Researcher: The target is a bacterial MarR family EPS-associated transcriptional regulator: MSASAEESSLRVLRLLEKNPQLTQRELAVELGVSLGKANYCVQALLTKGFIKLQNFRGSNNKLAYAYLLTPSGIAAKSNLALSFLQIKMAEYERLRAEIELLQRETGVVALHGGVVNQMDVT

The starting nanobody, numbered sequentially, is: EVQLVESGGGTVQPGGSLRLSCEVSGTISDIDAMGWDRQAPGKQRELVATISWYGVTNYADSVKGRFAISRDKDKNTVYLEMNNLKPEDTAVYYCDVNAYIGDDVKPKHSWGQGTQVTVSS

Here is the predicted structure of the unmutated complex.
Amino acid sequence: MSASAEESSLRVLRLLEKNPQLTQRELAVELGVSLGKANYCVQALLTKGFIKLQNFRGSNNKLAYAYLLTPSGIAAKSNLALSFLQIKMAEYERLRAEIELLQRETGVVALHGGVVNQMDVT
Amino acid sequence: EVQLVESGGGTVQPGGSLRLSCEVSGTISDIDAMGWDRQAPGKQRELVATISWYGVTNYADSVKGRFAISRDKDKNTVYLEMNNLKPEDTAVYYCDVNAYIGDDVKPKHSWGQGTQVTVSS
């Protein structure tokens, strides 16, 4: 789905900007998605040139690498944020309409709308 | 544990070629990244080439255009094709790997024992 794909791309870019040394498994955990989906998102961003892998010598002289956002990746992050915001606003409107329908069907009104508890005093 | 077996080293003349290989075995669930380092006598160990899970390769400037790293995911093996070898390429070459154990989200790094490459006239 387009909303899910844009959300995943934006979240990957945000996470890698904050922590460039995340592993593919750590990224999947942080995103709450399968390893396969996380890998697909990263591969797409690499292919588009929005991120690159840069290797270096880590602590204790071990192999390490980092994801770096390219200038085009930084620009893409801003554009994805706008697109995702628009998608989320549409989802909010749909959810709000559904809640209103359920409120009419059940007779429940929102607490801020004055939910009244009636007691039978005798 | 993780075990690495390097092969393919040897002595060649300047301008020659060698192909190193490194097979990774043991109790691993996947490989995060693989690479080759080298250490010449009296020098610090340096990163020569790496290949990520995604197939992204990186090279030290001193070997760009002469060395090519590749991998075979089915055999958990990494290769280093070294062409146009120069005396300054003389070093012990080490395979290294970041490999996942079980469900761990952080990989474990391991070094091979090294293979000698000597370029002499």

Modeller: Every structure and outcome here comes from comparing computed predictions, not from measurement.

Researcher: The first trial is V56L, in the binder's CDR2. How does it fare?

Modeller: It ranks lower than the start. Leucine rests against target L46 and L53 just as valine does, so the extra bulk finds no new partner.

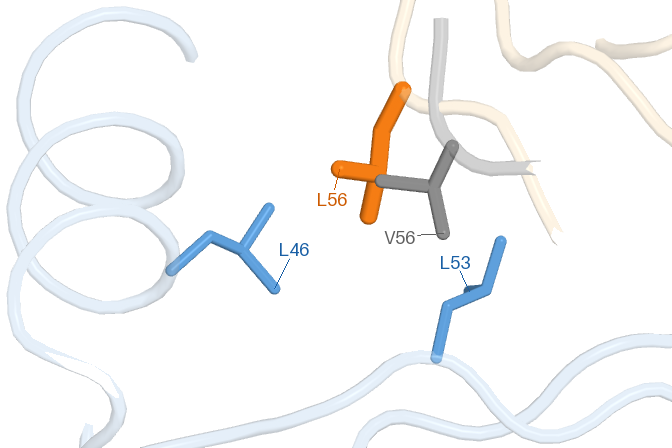
V56L is shown with the old side chain gray, the new one orange, and target L46 and L53 blue. Throughout, dashed lines are the polar contacts of just the one model drawn; the description keeps to bonds found in a majority of the models.

Researcher: What about Y100G in CDR3?

Modeller: Predicted binding is greatly reduced. The tyrosine lies against target Q24 and R25, and with glycine the binder cannot be placed reliably. Losing the ring probably removes support and loosens the loop.

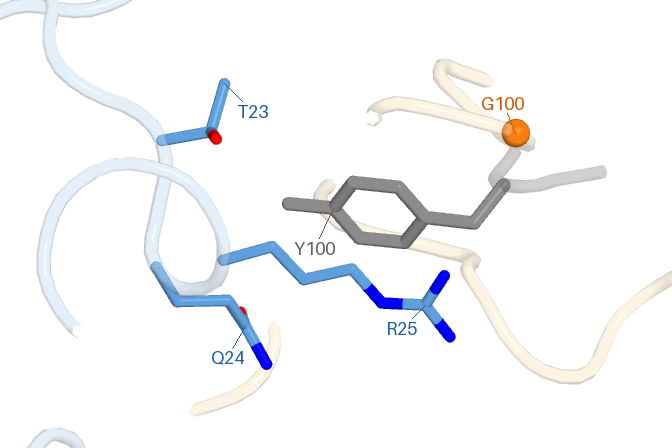
Y100G is laid onto the earlier pose beside target T23, Q24 and R25.

Researcher: And Y100W, with A33V in CDR1?

Modeller: The pair scores far below the start. Originally A33 touches target Y65, and Y100 target Q24 and R25. Enlarging both leaves no dependable pose, and either edit could be responsible.

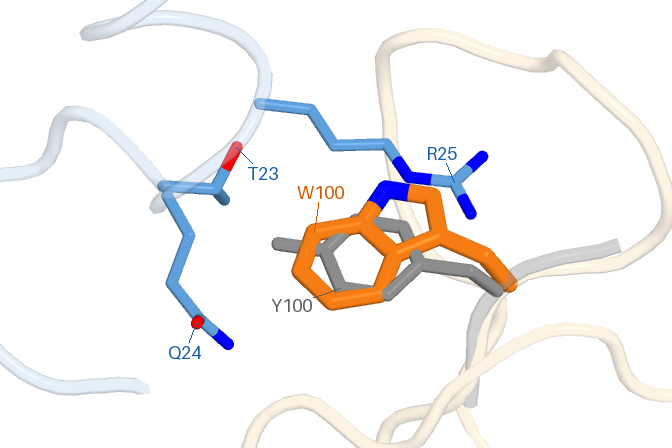
Y100W is shown near target T23, Q24 and R25.

Researcher: What does Y54P do in CDR2?

Modeller: It ranks higher and becomes the incumbent. Tyrosine hydrogen-bonds to target N39 and touches V42, L46 and Y67, whereas proline sits against L46 and L53. Binder W53 now reaches target V42, and binder D32 bonds to the target's Q24 backbone. A compact nonpolar ring may suit the two leucines while letting its neighbours settle closer.

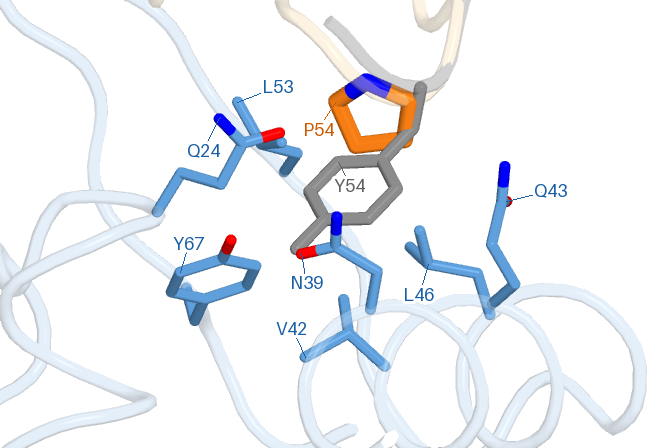
Y54P is shown among target N39, V42, L46, L53 and Y67.

Researcher: With P54 kept, how does G102I in CDR3 compare?

Modeller: It scores below the incumbent. Both residues bond to target R25 through their own backbone, so the contacts don't explain the drop.

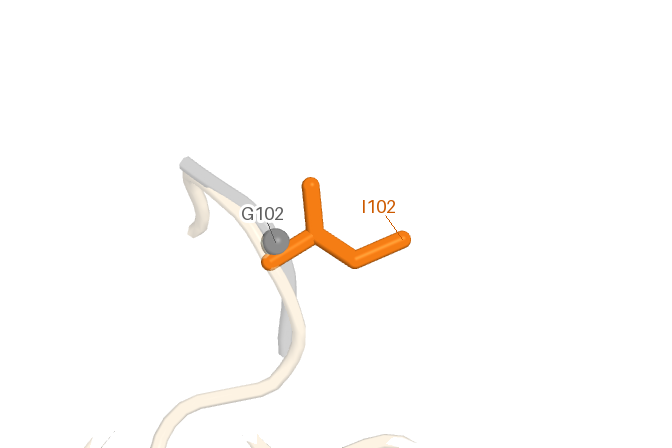
G102I is shown with no target residue close enough to draw.

Researcher: Suppose S29A, P54D and K106Y come together, one in each CDR.

Modeller: That is expected to reduce affinity sharply. A29 loses serine's hydrogen bond to target R25. D54 bonds to target Q43 and Y67 but leaves L53 and puts a charge beside L46, while Y106 gains contact with target E26. The losses may outweigh the gains, though no edit is isolated.

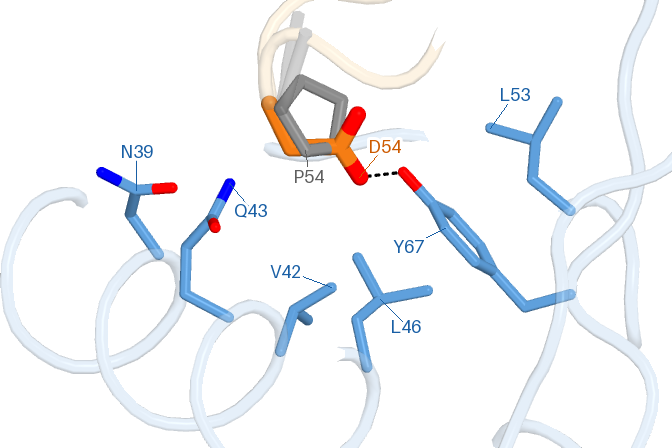
P54D is shown with target Q43, L46, L53 and Y67.

Researcher: What of D32E in CDR1, with D96G and H109G in CDR3?

Modeller: Predicted binding is improved, and all three carry forward. E32 keeps aspartate's hydrogen bonds to target Y65 and the Q24 backbone and adds one to the Q24 side chain, plausibly through its longer reach. The glycines largely release target L63 and K62, while binder framework residue W111 gains contact with L63 and a bond to the target's N61 backbone. The credit cannot be divided among them.

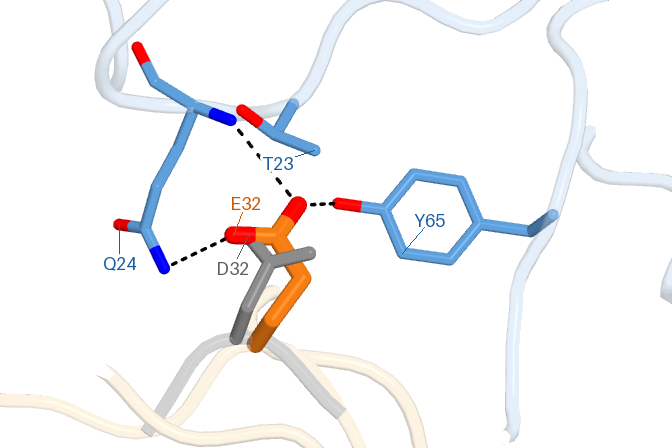
D32E is shown beside target T23, Q24 and Y65.

Researcher: How does that design respond to W53T in CDR2?

Modeller: It ranks far lower. Tryptophan spans target Q24, N39, V42 and Y65, with hydrogen bonds to Y65 and Y67. Threonine only grazes Q24, and the binder shifts position, suggesting that the large ring seats it.

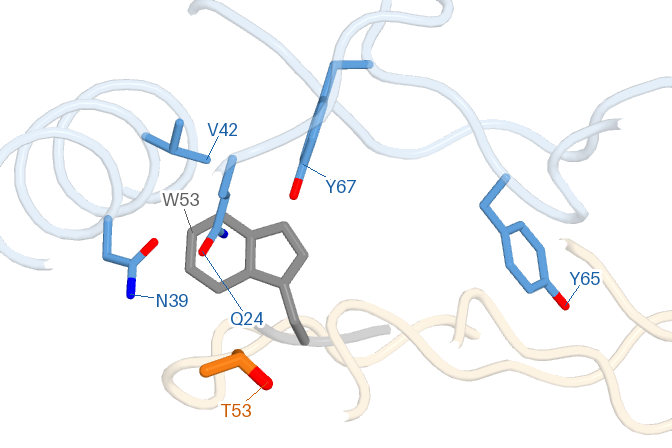
W53T is shown among target Q24, N39, V42, Y65 and Y67.

Researcher: And W53N, together with P107Y in CDR3?

Modeller: This scores far below the incumbent. With tryptophan's network and proline's contact with target T23 both disturbed, no trustworthy pose emerges. That fits a need for W53, although P107Y may contribute.

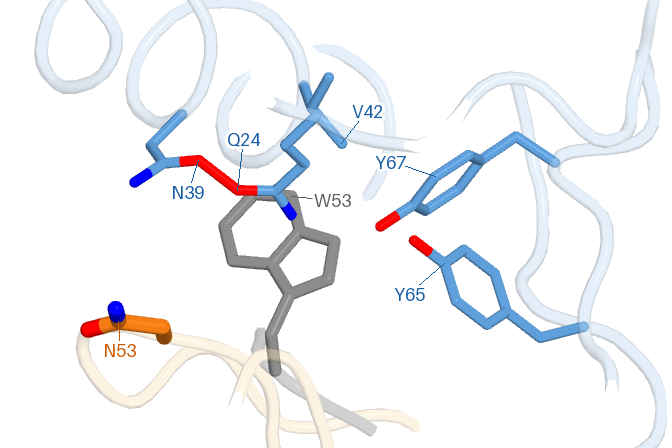
W53N is shown with target Q24, N39, V42, Y65 and Y67.

Researcher: What happens with G96V in CDR3?

Modeller: Predicted binding is reduced. Valine restores this position's packing against target L63, but binder W111 loses its own contact there. The two side chains may compete for space.

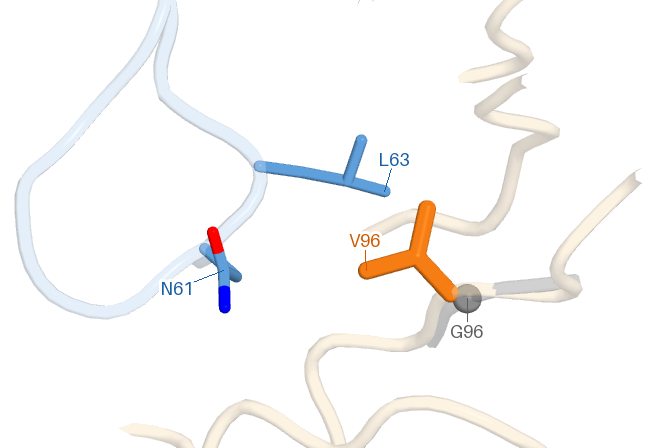
G96V is shown near target N61 and L63.

Researcher: How about E32Y in CDR1 with V105Y in CDR3?

Modeller: Together they rank much lower. Y32 still touches target T23 and Y65 but lacks glutamate's hydrogen bonds to Q24 and Y65. Y105 trades packing against target R25 and E26 for a backbone bond to T23. The lost glutamate bonds are a plausible cause, but either edit could matter.

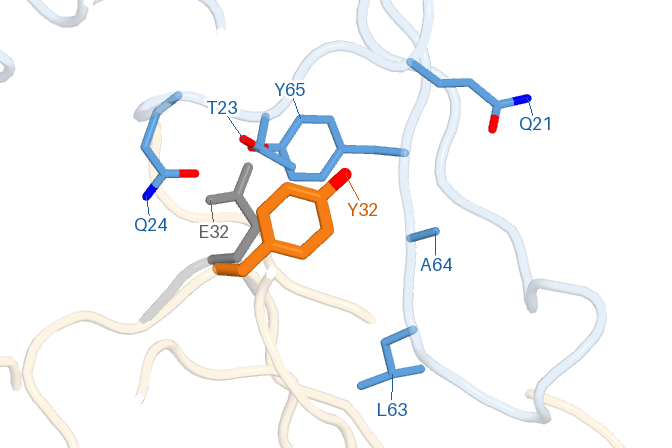
E32Y is shown beside target T23, Q24, A64 and Y65.

Researcher: What if T50S and W53H in CDR2 accompany V105N?

Modeller: Affinity is expected to fall steeply. In the incumbent, T50 bonds to target N55, W53 bridges several target residues, and V105 touches target R25, E26 and V29. The variant's placement is too uncertain to read new contacts. Replacing W53 is a likely factor, though not isolated here.

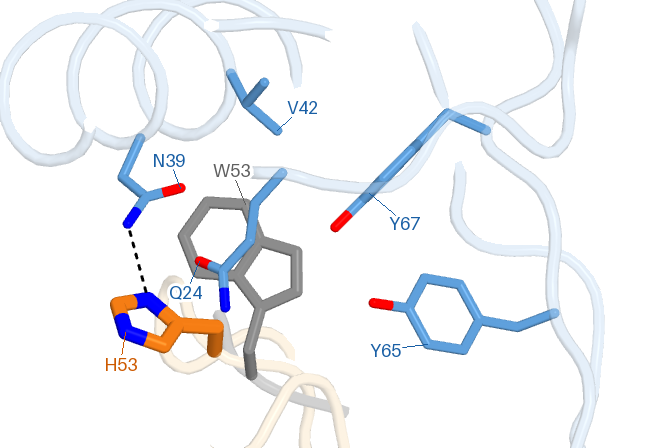
W53H is shown among target Q24, N39, V42, Y65 and Y67.

Researcher: Where do N58E in CDR2 and I101V in CDR3 land?

Modeller: They score above the incumbent, and both are kept. N58 only rests against target N55, whereas glutamate also reaches Q54 and bonds to the N55 backbone on that strand. Neither residue at binder position 101 makes steady contact, so E58 offers the more visible explanation, without proof that it acts alone.

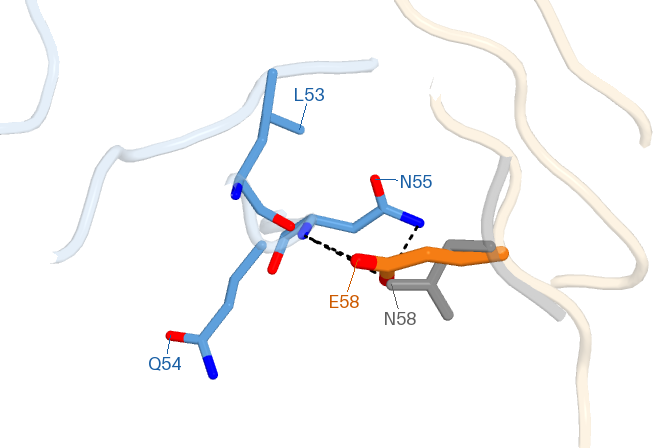
N58E is shown alongside target L53, Q54 and N55.

Researcher: From there, what about G35D in CDR1 with D103L in CDR3?

Modeller: Predicted binding is greatly reduced. D35 gains a salt bridge to target R57 and presses against L63, which glycine hardly reaches. Binder position 103 only brushes target R25 either way. A carboxylate beside leucine, or lost charge near R25, might cost more than the bridge returns.

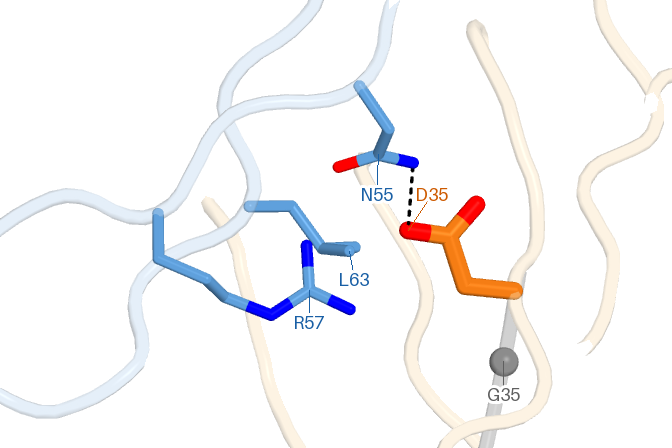
G35D is shown near target N55, R57 and L63.

Researcher: And A33P in CDR1?

Modeller: It ranks far lower. Alanine now lies against target L63, and proline leaves the binder without a convincing pose. Its rigid backbone may distort the loop next to binder E32.

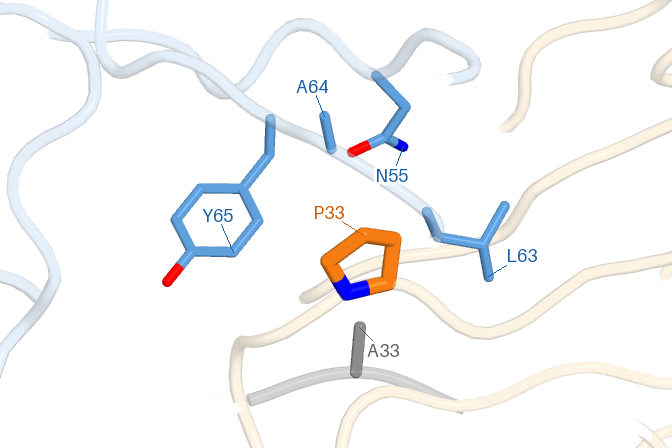
A33P is shown with target N55, L63, A64 and Y65.

Researcher: How does S52V in CDR2 do?

Modeller: It scores far below the incumbent. Valine keeps serine's contact with target L53 and adds Y65, but binder W53 loses its bond to target Y67, and binder D30 its salt bridge to target R25. The branched side chain may displace its neighbours.

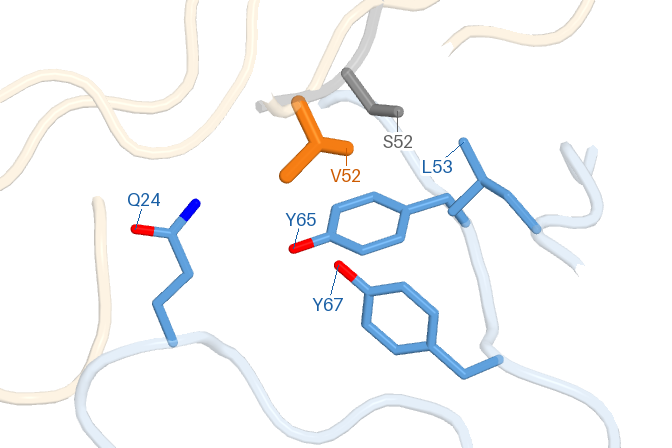
S52V is shown beside target Q24, L53, Y65 and Y67.

Researcher: What comes of P54R in CDR2 with V97I in CDR3?

Modeller: They are expected to reduce affinity substantially. Arginine retains proline's contacts with target L46 and L53 and adds a hydrogen bond to Q43, while binder residue 97 scarcely meets target L63 in either form. These contacts leave the drop unexplained.

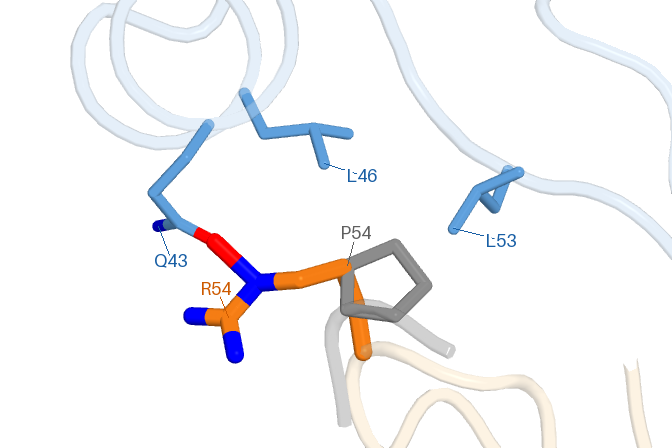
P54R is shown near target Q43, L46 and L53.

Researcher: Which design is best overall?

Modeller: The one carrying D32E, Y54P, N58E, D96G, I101V and H109G, which ranks far higher than the start and has a confidently predicted interface: EVQLVESGGGTVQPGGSLRLSCEVSGTISDIEAMGWDRQAPGKQRELVATISWPGVTEYADSVKGRFAISRDKDKNTVYLEMNNLKPEDTAVYYCGVNAYVGDDVKPKGSWGQGTQVTVSS

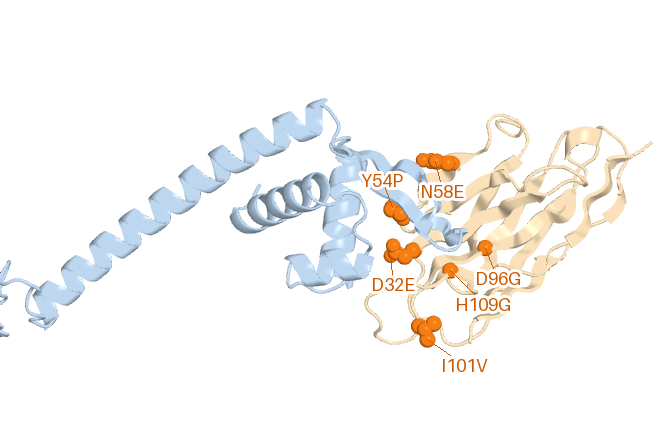
The whole final complex shows the target in pale blue and the binder in pale orange, with changed side chains as orange spheres.

Researcher: So what does this target want from a binder?

Modeller: The predictions favor a large aromatic at binder position 53, where tryptophan spans target Q24, N39, V42 and Y65. Around it they favor compact side chains, S52, P54 and V56, facing the target's L46 and L53 patch. Glutamates at binder 32 and 58 supply hydrogen bonds to target Q24, Y65 and the N55 backbone, though both arrive with other edits. In CDR3, Y100 holds target T23 through R25, and glycine is preferred to valine at 96 and to isoleucine at 102.

They disfavor shrinking binder W53, stripping the ring from Y100, putting proline at 33, and adding bulk at 52 or 56. An extra salt bridge or hydrogen bond is no guarantee of better predicted binding, so each gain has to be weighed against what its neighbours lose.